# Design review of an antibody Fv against Shimazuella GTP cyclohydrolase

Target, GTP cyclohydrolase from Shimazuella (possibly a single domain): MFLAHLHYQRPFDVVQLHVEAHRSYLETLYASGKLIVSGPKMDKSGGIILFATTDRQEVEAIISKDPYYTLDLATYEVIEFNPVKYDAKFADLYL

Starting Fv: VH: EVKLVESGGGLVQPGGSLKLSCAASGITISDKSMSWVRQTPEKRLEWVAYINSFEGNTYYPDTVKGRFTISRDNAKNSLYLQMSSLRSEDTAMYYCARITTSPELTYDANVWGAGTTVTVSS VL: DIQMTQSPSSLSASLGGKVTITCKASQDVKNALAWYQHKPGKGPRLLIQYASTLAPDIPSRFTGSGSGRDYSFSISNLEPEDIAIYYCLQSYSAFTFGGGTQLEIK

A model of the two together, with the target as the first chain:
């Protein structure tokens, strides 16, 4: 399972000009079942994306097309982890 | 059909104030990024205010920062530009605009009104 | 601040012909570049987004290309309706328009 930790590289005033573009792109990924949850960090320093896909090449392809990536607004730290425990409400997301 | 209709333009003296309005129909502006853009008498286009679709954060170029305030009224589906400390160089046609930076376009992605004229003159 | 240098400032061409307009940015704008058409009494109209993506309902005789700092916009098969001012817009850092190009058709 993959998580991206986004770090803004430009002032938030500039990043905010592209938030709608970023969210519209993410909506297409939710519609195709590629994302589980995403959102900005409360301190406005970046964001988090939790991926439904388990293919690292697909995660990298998704990131490469994100307006926040293509416009140098954020860097992405991709973390792979094994979800050995999860609440029963999320069983269908993983199984 | 998406339409943006500006109003509130007119003649104002230097140092004065004016509030522009933009009535939207065919879209719900509360979840949209919206802008004000002006065309000067020299036919230059200048972006002057932005309000985003997320928490309503605003952004202004230095030329108007501190003098102009963008806001919206979601109940009236309307966008506003409060202008103060007006100068002769603020004379322009003012457009209510939907500008997106999304690589994927929809028919409502880049819609502009026909504008309202502001003249700042003694 | 990113400057956009648009050339030429004015242009005259024949019906059915082809014209090309250029914009040069003061820095790489990562294809965050749009082309607009503006006619008197109307608001600007988006023609091309992201350097080369045609906006909805815009005829394919409008084309855009370029990357980095150098962008081009062309109109083929010119029609009387194409008389307008054309602008580029960068959206990489804030919003900056080019100076505009007045198109005339003889």

The site centered on a helical stretch of the target from D13 to R23, flanked by loop residues R10 and D72. The starting heavy chain engaged Q16, L17 and E20, while the light chain reached R10, L71 and D72. Both met H18.

Binder residues carry the prefix H: (heavy) or L: (light) and are numbered sequentially along each chain. Unprefixed residues are the target's. All structures here were modeled, and all binding outcomes were predicted from them rather than measured.

1. H:D31S had no clear effect on predicted binding. Both side chains only grazed E20 from CDR-H1, which suggests that the position contributed little.

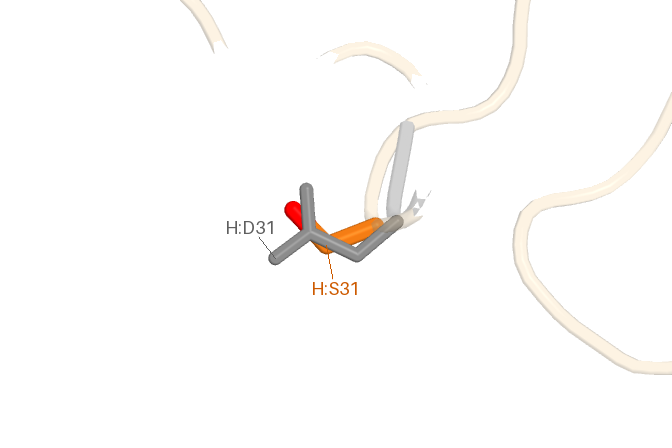
H:D31S, with the old side chain gray and the new one orange; target residues, blue in close-ups, are too distant to appear. Only one of the repeated predictions is pictured each time, with dashes for its possible hydrogen bonds; the discussion ignores those that don't recur across predictions.

2. With H:F54Q, predicted affinity held steady. This CDR-H2 position gave up its packing against V19, R23 and P40. A new salt bridge from H:E55 to R23 and contact between L:F95 and L17 may have compensated. The swap was not kept.

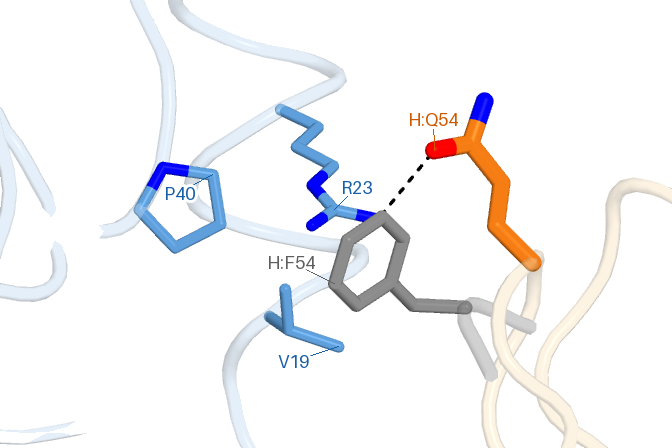
H:F54Q beside target V19, R23 and P40.

3. H:Y50K was modeled next and appeared to impair binding severely. The tyrosine had rested against Q16 and L17 and hydrogen-bonded to their backbone. The mutant could not be placed reliably, so the lysine's contacts were unknown.

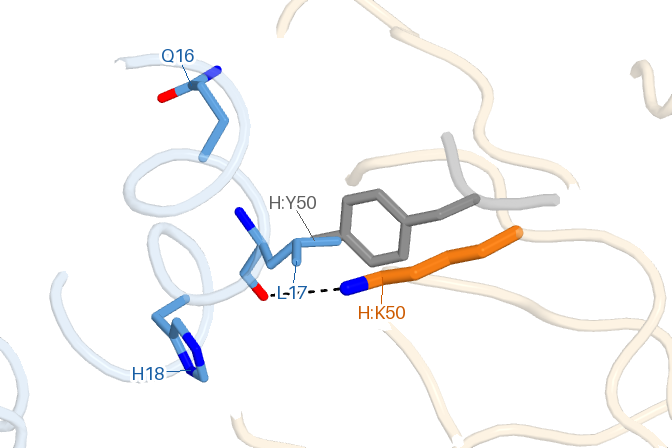
H:Y50K with target Q16, L17 and H18.

4. Due to L:Y92T, the predicted interaction was undermined. In CDR-L3, tyrosine had lain against R10 and L71, with hydrogen bonds to R10 and D72. Threonine offered only a backbone hydrogen bond to H18 and was probably too short to cover this patch.

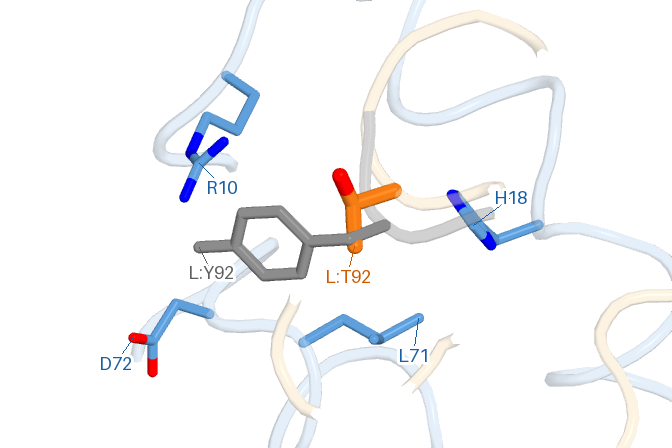
L:Y92T with target R10, H18, L71 and D72.

5. L:K30N was unfavorable for predicted binding. Asparagine packed against L71 and bonded to its backbone, but the salt bridge to D72 disappeared and L:Y92 lost hold of R10. The neutral contacts apparently could not replace the charge pair.

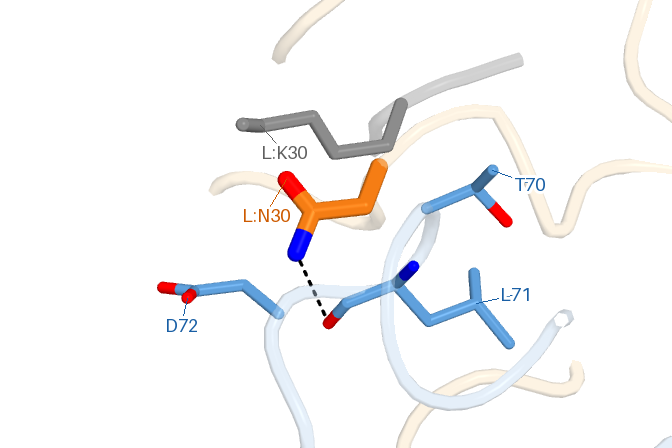
L:K30N near target T70, L71 and D72.

6. Through H:N52G, predicted affinity rose. Glycine surrendered a hydrogen bond to Q16 and packing against V19, while neighboring H:F54 and H:N57 settled against F12. Removing the side chain may have let CDR-H2 fit the surface better. This mutant replaced the start as the best design so far.

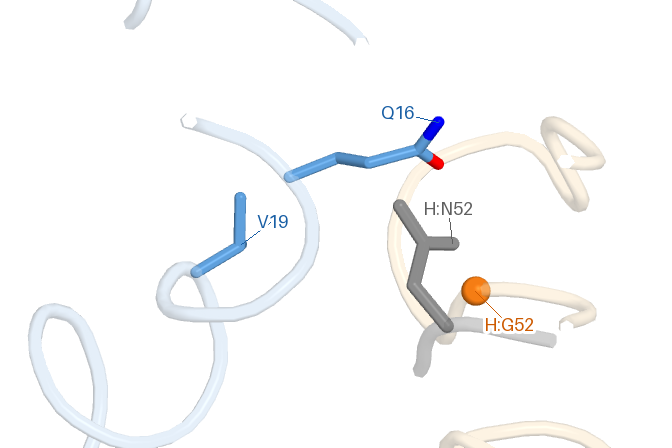
H:N52G beside target Q16 and V19.

7. Modeling L:A32V indicated enhanced binding. Alanine had scarcely reached L71, whereas valine packed against both L71 and H18, plausibly filling a small gap with nonpolar surface. Nearby, L:Y92 took over from L:S91 in making a backbone hydrogen bond to H18. The swap was carried forward.

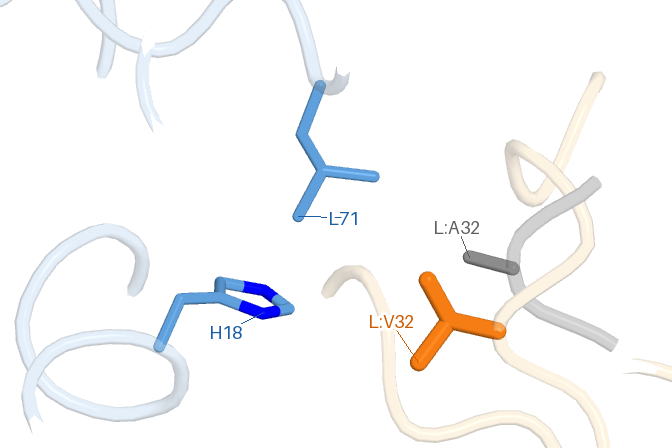
L:A32V with target H18 and L71.

8. L:Y92G greatly weakened the predicted interaction. Removing the ring erased its packing against L71 and L73, and the position's hydrogen bonds to R10, H18 and L71 went too. New bonds from L:S91 and L:S93 seemingly could not make up the loss.

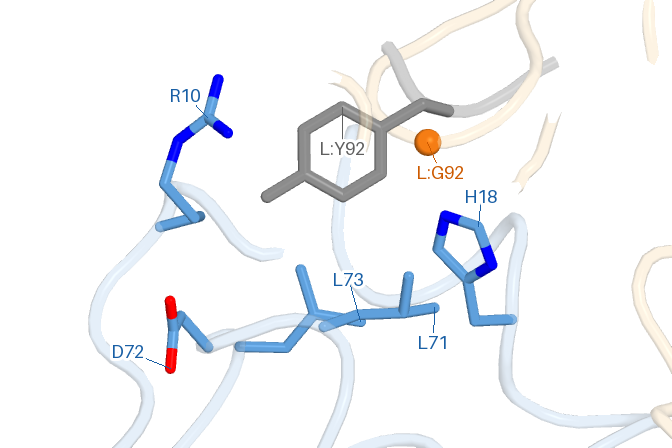
L:Y92G among target R10, H18, L71, D72 and L73.

9. L:S91L was about neutral for predicted binding and was not adopted. Like serine, leucine only brushed L17 and H18, so its added bulk found no new packing on the target.

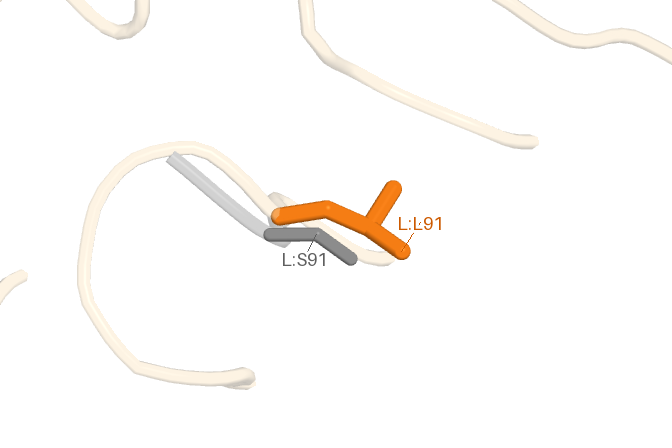
L:S91L, with no target residue near enough to show.

10. With H:Y50E/H:E55D/H:N57D/H:S102D, predicted affinity rose. H:D55 and H:D57 both formed salt bridges with K44, which had previously hydrogen-bonded to H:N57. H:E50 bonded to Q16 without the tyrosine's packing. H:D102 turned a marginal CDR-H3 contact into packing against E20 and A21 and a hydrogen bond to S24. Charge pairing at K44 was a plausible contributor, but no swap was tested alone. All four entered the best design so far.

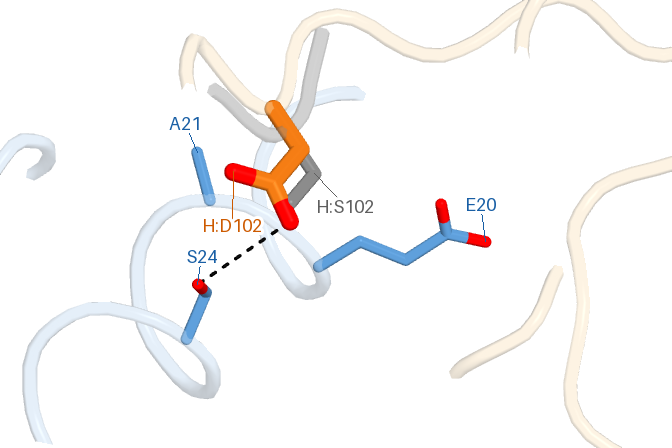
H:S102D beside target E20, A21 and S24.

11. When modeled, H:S33R/H:F54I/H:D57E/H:D102E appeared to impair binding greatly. H:I54 retained F12 and V19 but lost P40 and K44, and the longer H:E102 brought its negative charge close to that of E20. H:R33 added contacts with L17 and H:E57 still paired with K44, but the bonds from H:S53 to R23 and H:T100 to E20 were lost. Repulsion, reduced packing and crowding could all have contributed.

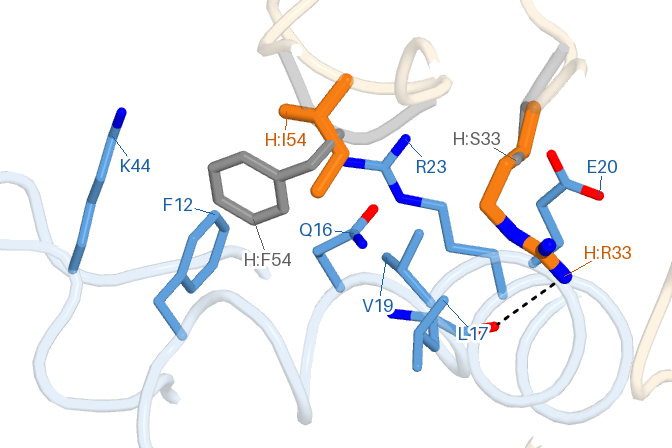
H:F54I and H:S33R with target residues including F12, L17, V19, E20 and K44.

12. L:Y92M left the predicted interaction essentially undisturbed. Methionine lost the hydrogen bonds to R10 and L71 but preserved the backbone bond to H18 and the packing against L71 and L73. Set beside threonine and glycine, this suggested that nonpolar reach mattered more than the hydroxyl. Tyrosine stayed in the design.

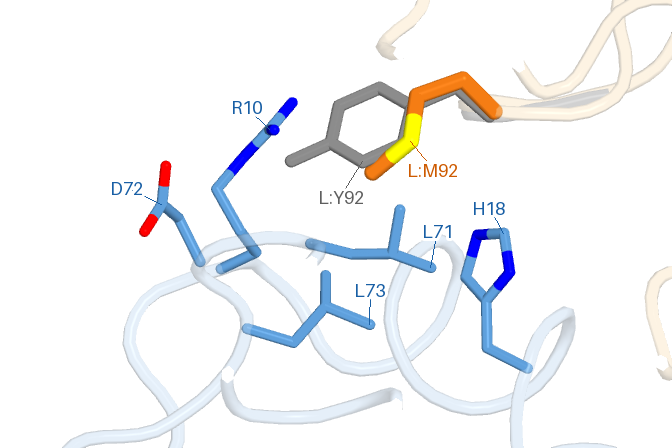
L:Y92M among target R10, H18, L71, D72 and L73.

13. H:S53G/H:Y59H/H:D102I/H:E104D was predicted to be unfavorable. H:G53 abandoned hydrogen bonds to E20 and R23, and H:I102 exchanged contacts with E20 and S24 for packing against P67. H:H59 kept its packing and bonded to Q16, while H:E50 lost its own bond there. H:D104 lay clear of the target. The thinner polar network along the helix may explain the decline, though no single swap could be blamed.

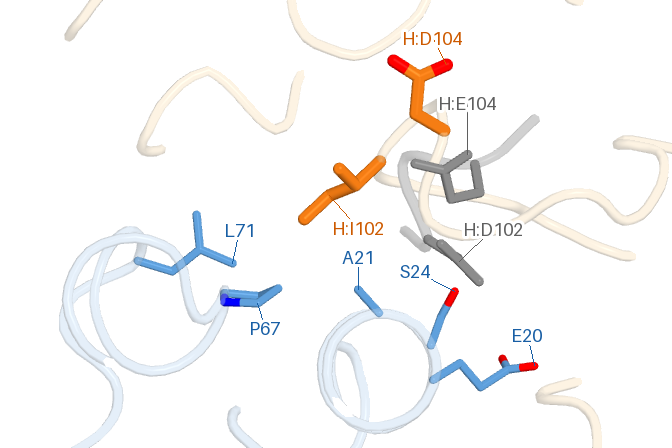
H:D102I and H:E104D with target E20, A21, S24, P67 and L71.

14. Through H:G52S/H:S53Q/H:R98K/L:Y92D, predicted affinity fell sharply. L:D92 gained a salt bridge to R10 but no longer covered L71 and L73. H:Q53 packed against V19 and E20 without the serine's hydrogen bonds, H:S52 bonded to Q16, and H:K98 preserved the salt bridge to E20. H:T101 also lost its grip on H18. Together, the losses apparently outweighed the new contacts.

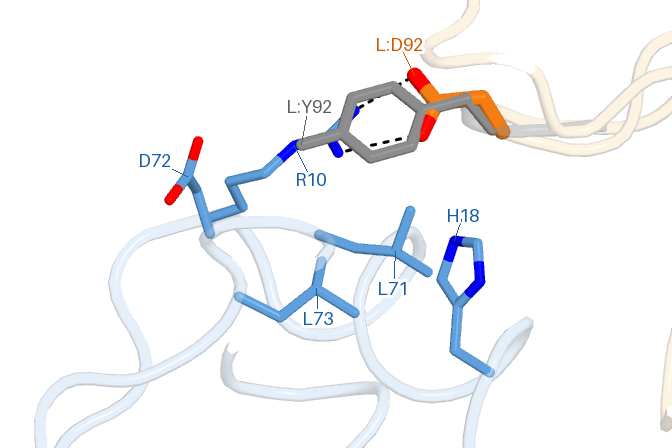
L:Y92D among target R10, H18, L71, D72 and L73.

15. The model of H:D102E/L:S91G/L:Y92G/L:F95Y pointed to far poorer binding. The replaced residues had included H:D102 against E20, A21 and S24, L:Y92 against L71 and L73, and L:F95 against L17. No dependable arrangement emerged, so new contacts could not explain the result. L:Y92G had already been very costly alone and was a likely contributor.

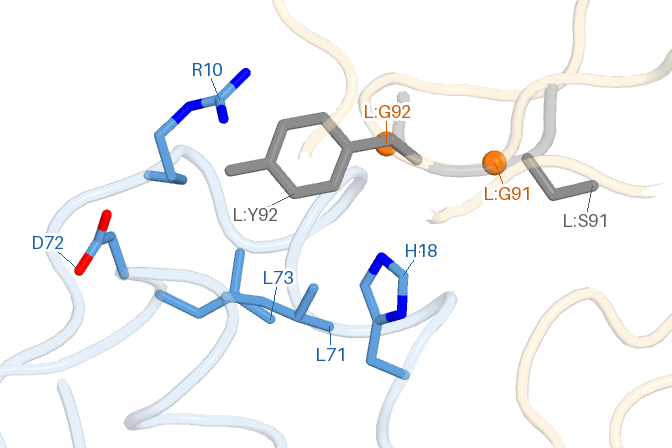
L:Y92G and L:S91G with target R10, H18, L71, D72 and L73.

16. Due to H:E50Y/H:G56S/H:T100S/L:A94I, the predicted interaction weakened. The restored H:Y50 bonded to the backbone of Q16 and L17, L:I94 gained packing against D13 and V14, and H:S56 only skimmed Q16. Against this, H:S100 lacked the threonine's bond to E20, H:S53 lost R23, and H:F54 lost K44. These losses may have dominated, but the individual swaps could not be separated.

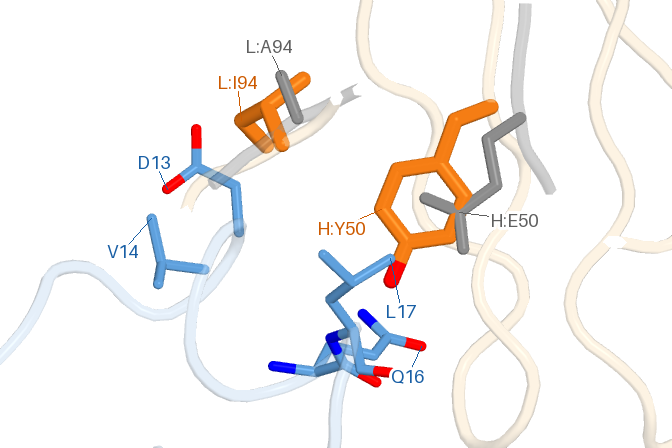
H:E50Y and L:A94I with target D13, V14, Q16 and L17.

17. H:Y59D was strongly unfavorable for predicted binding. Tyrosine had packed against D13 and Q16. Aspartate removed that packing and placed a negative charge beside D13, probably adding repulsion. H:F54 also lost contact with V19.

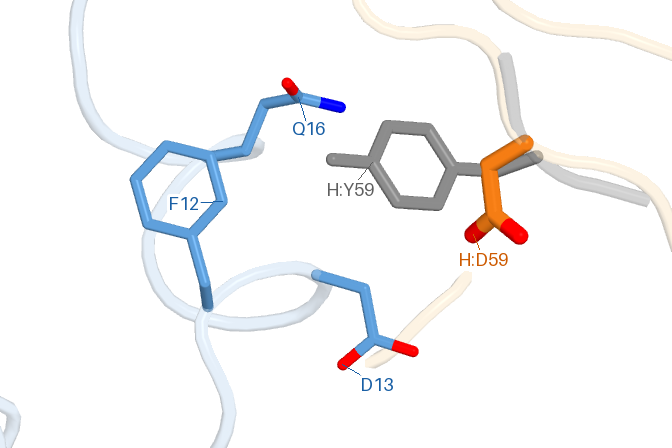
H:Y59D near target F12, D13 and Q16.

The best design overall was mutant 10, which carried H:Y50E/H:N52G/H:E55D/H:N57D/H:S102D/L:A32V. Its interface was modeled with confidence, and it was predicted to bind far better than the starting Fv.

Final Fv: VH: EVKLVESGGGLVQPGGSLKLSCAASGITISDKSMSWVRQTPEKRLEWVAEIGSFDGDTYYPDTVKGRFTISRDNAKNSLYLQMSSLRSEDTAMYYCARITTDPELTYDANVWGAGTTVTVSS VL: DIQMTQSPSSLSASLGGKVTITCKASQDVKNVLAWYQHKPGKGPRLLIQYASTLAPDIPSRFTGSGSGRDYSFSISNLEPEDIAIYYCLQSYSAFTFGGGTQLEIK

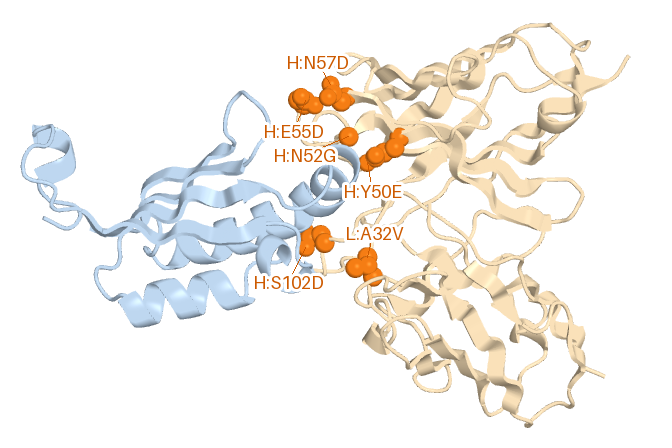
The final complex, with the target pale blue, the binder pale orange and the side chains changed from the start as orange spheres.

On the light chain, the predictions favored nonpolar cover over H18, L71 and L73, supplied by valine at L:32 and a large side chain, tyrosine or methionine, at L:92. Beside that patch, they preferred a positive charge at L:30 to meet D72.

On the heavy chain, they favored glycine at H:52 and an aromatic ring at H:59. Acids at H:50, H:55, H:57 and H:102 were favored as a set, with H:D55 and H:D57 facing K44. The best model held E20 through a salt bridge from H:R98 and hydrogen bonds from H:S33, H:S53 and H:T100, while H:T101 held H18. H:F54 covered F12, V19 and P40, although glutamine was tolerated there in the starting design.

The predictions argued against small residues at L:92, lysine at H:50 and aspartate at H:59. Evidence from combined swaps also cautioned against aspartate at L:92, replacing H:S53, and lengthening H:D102 to glutamate. Negative charge appeared to suit the surface around K44, but not positions that brought it close to the carboxylates of D13 or E20.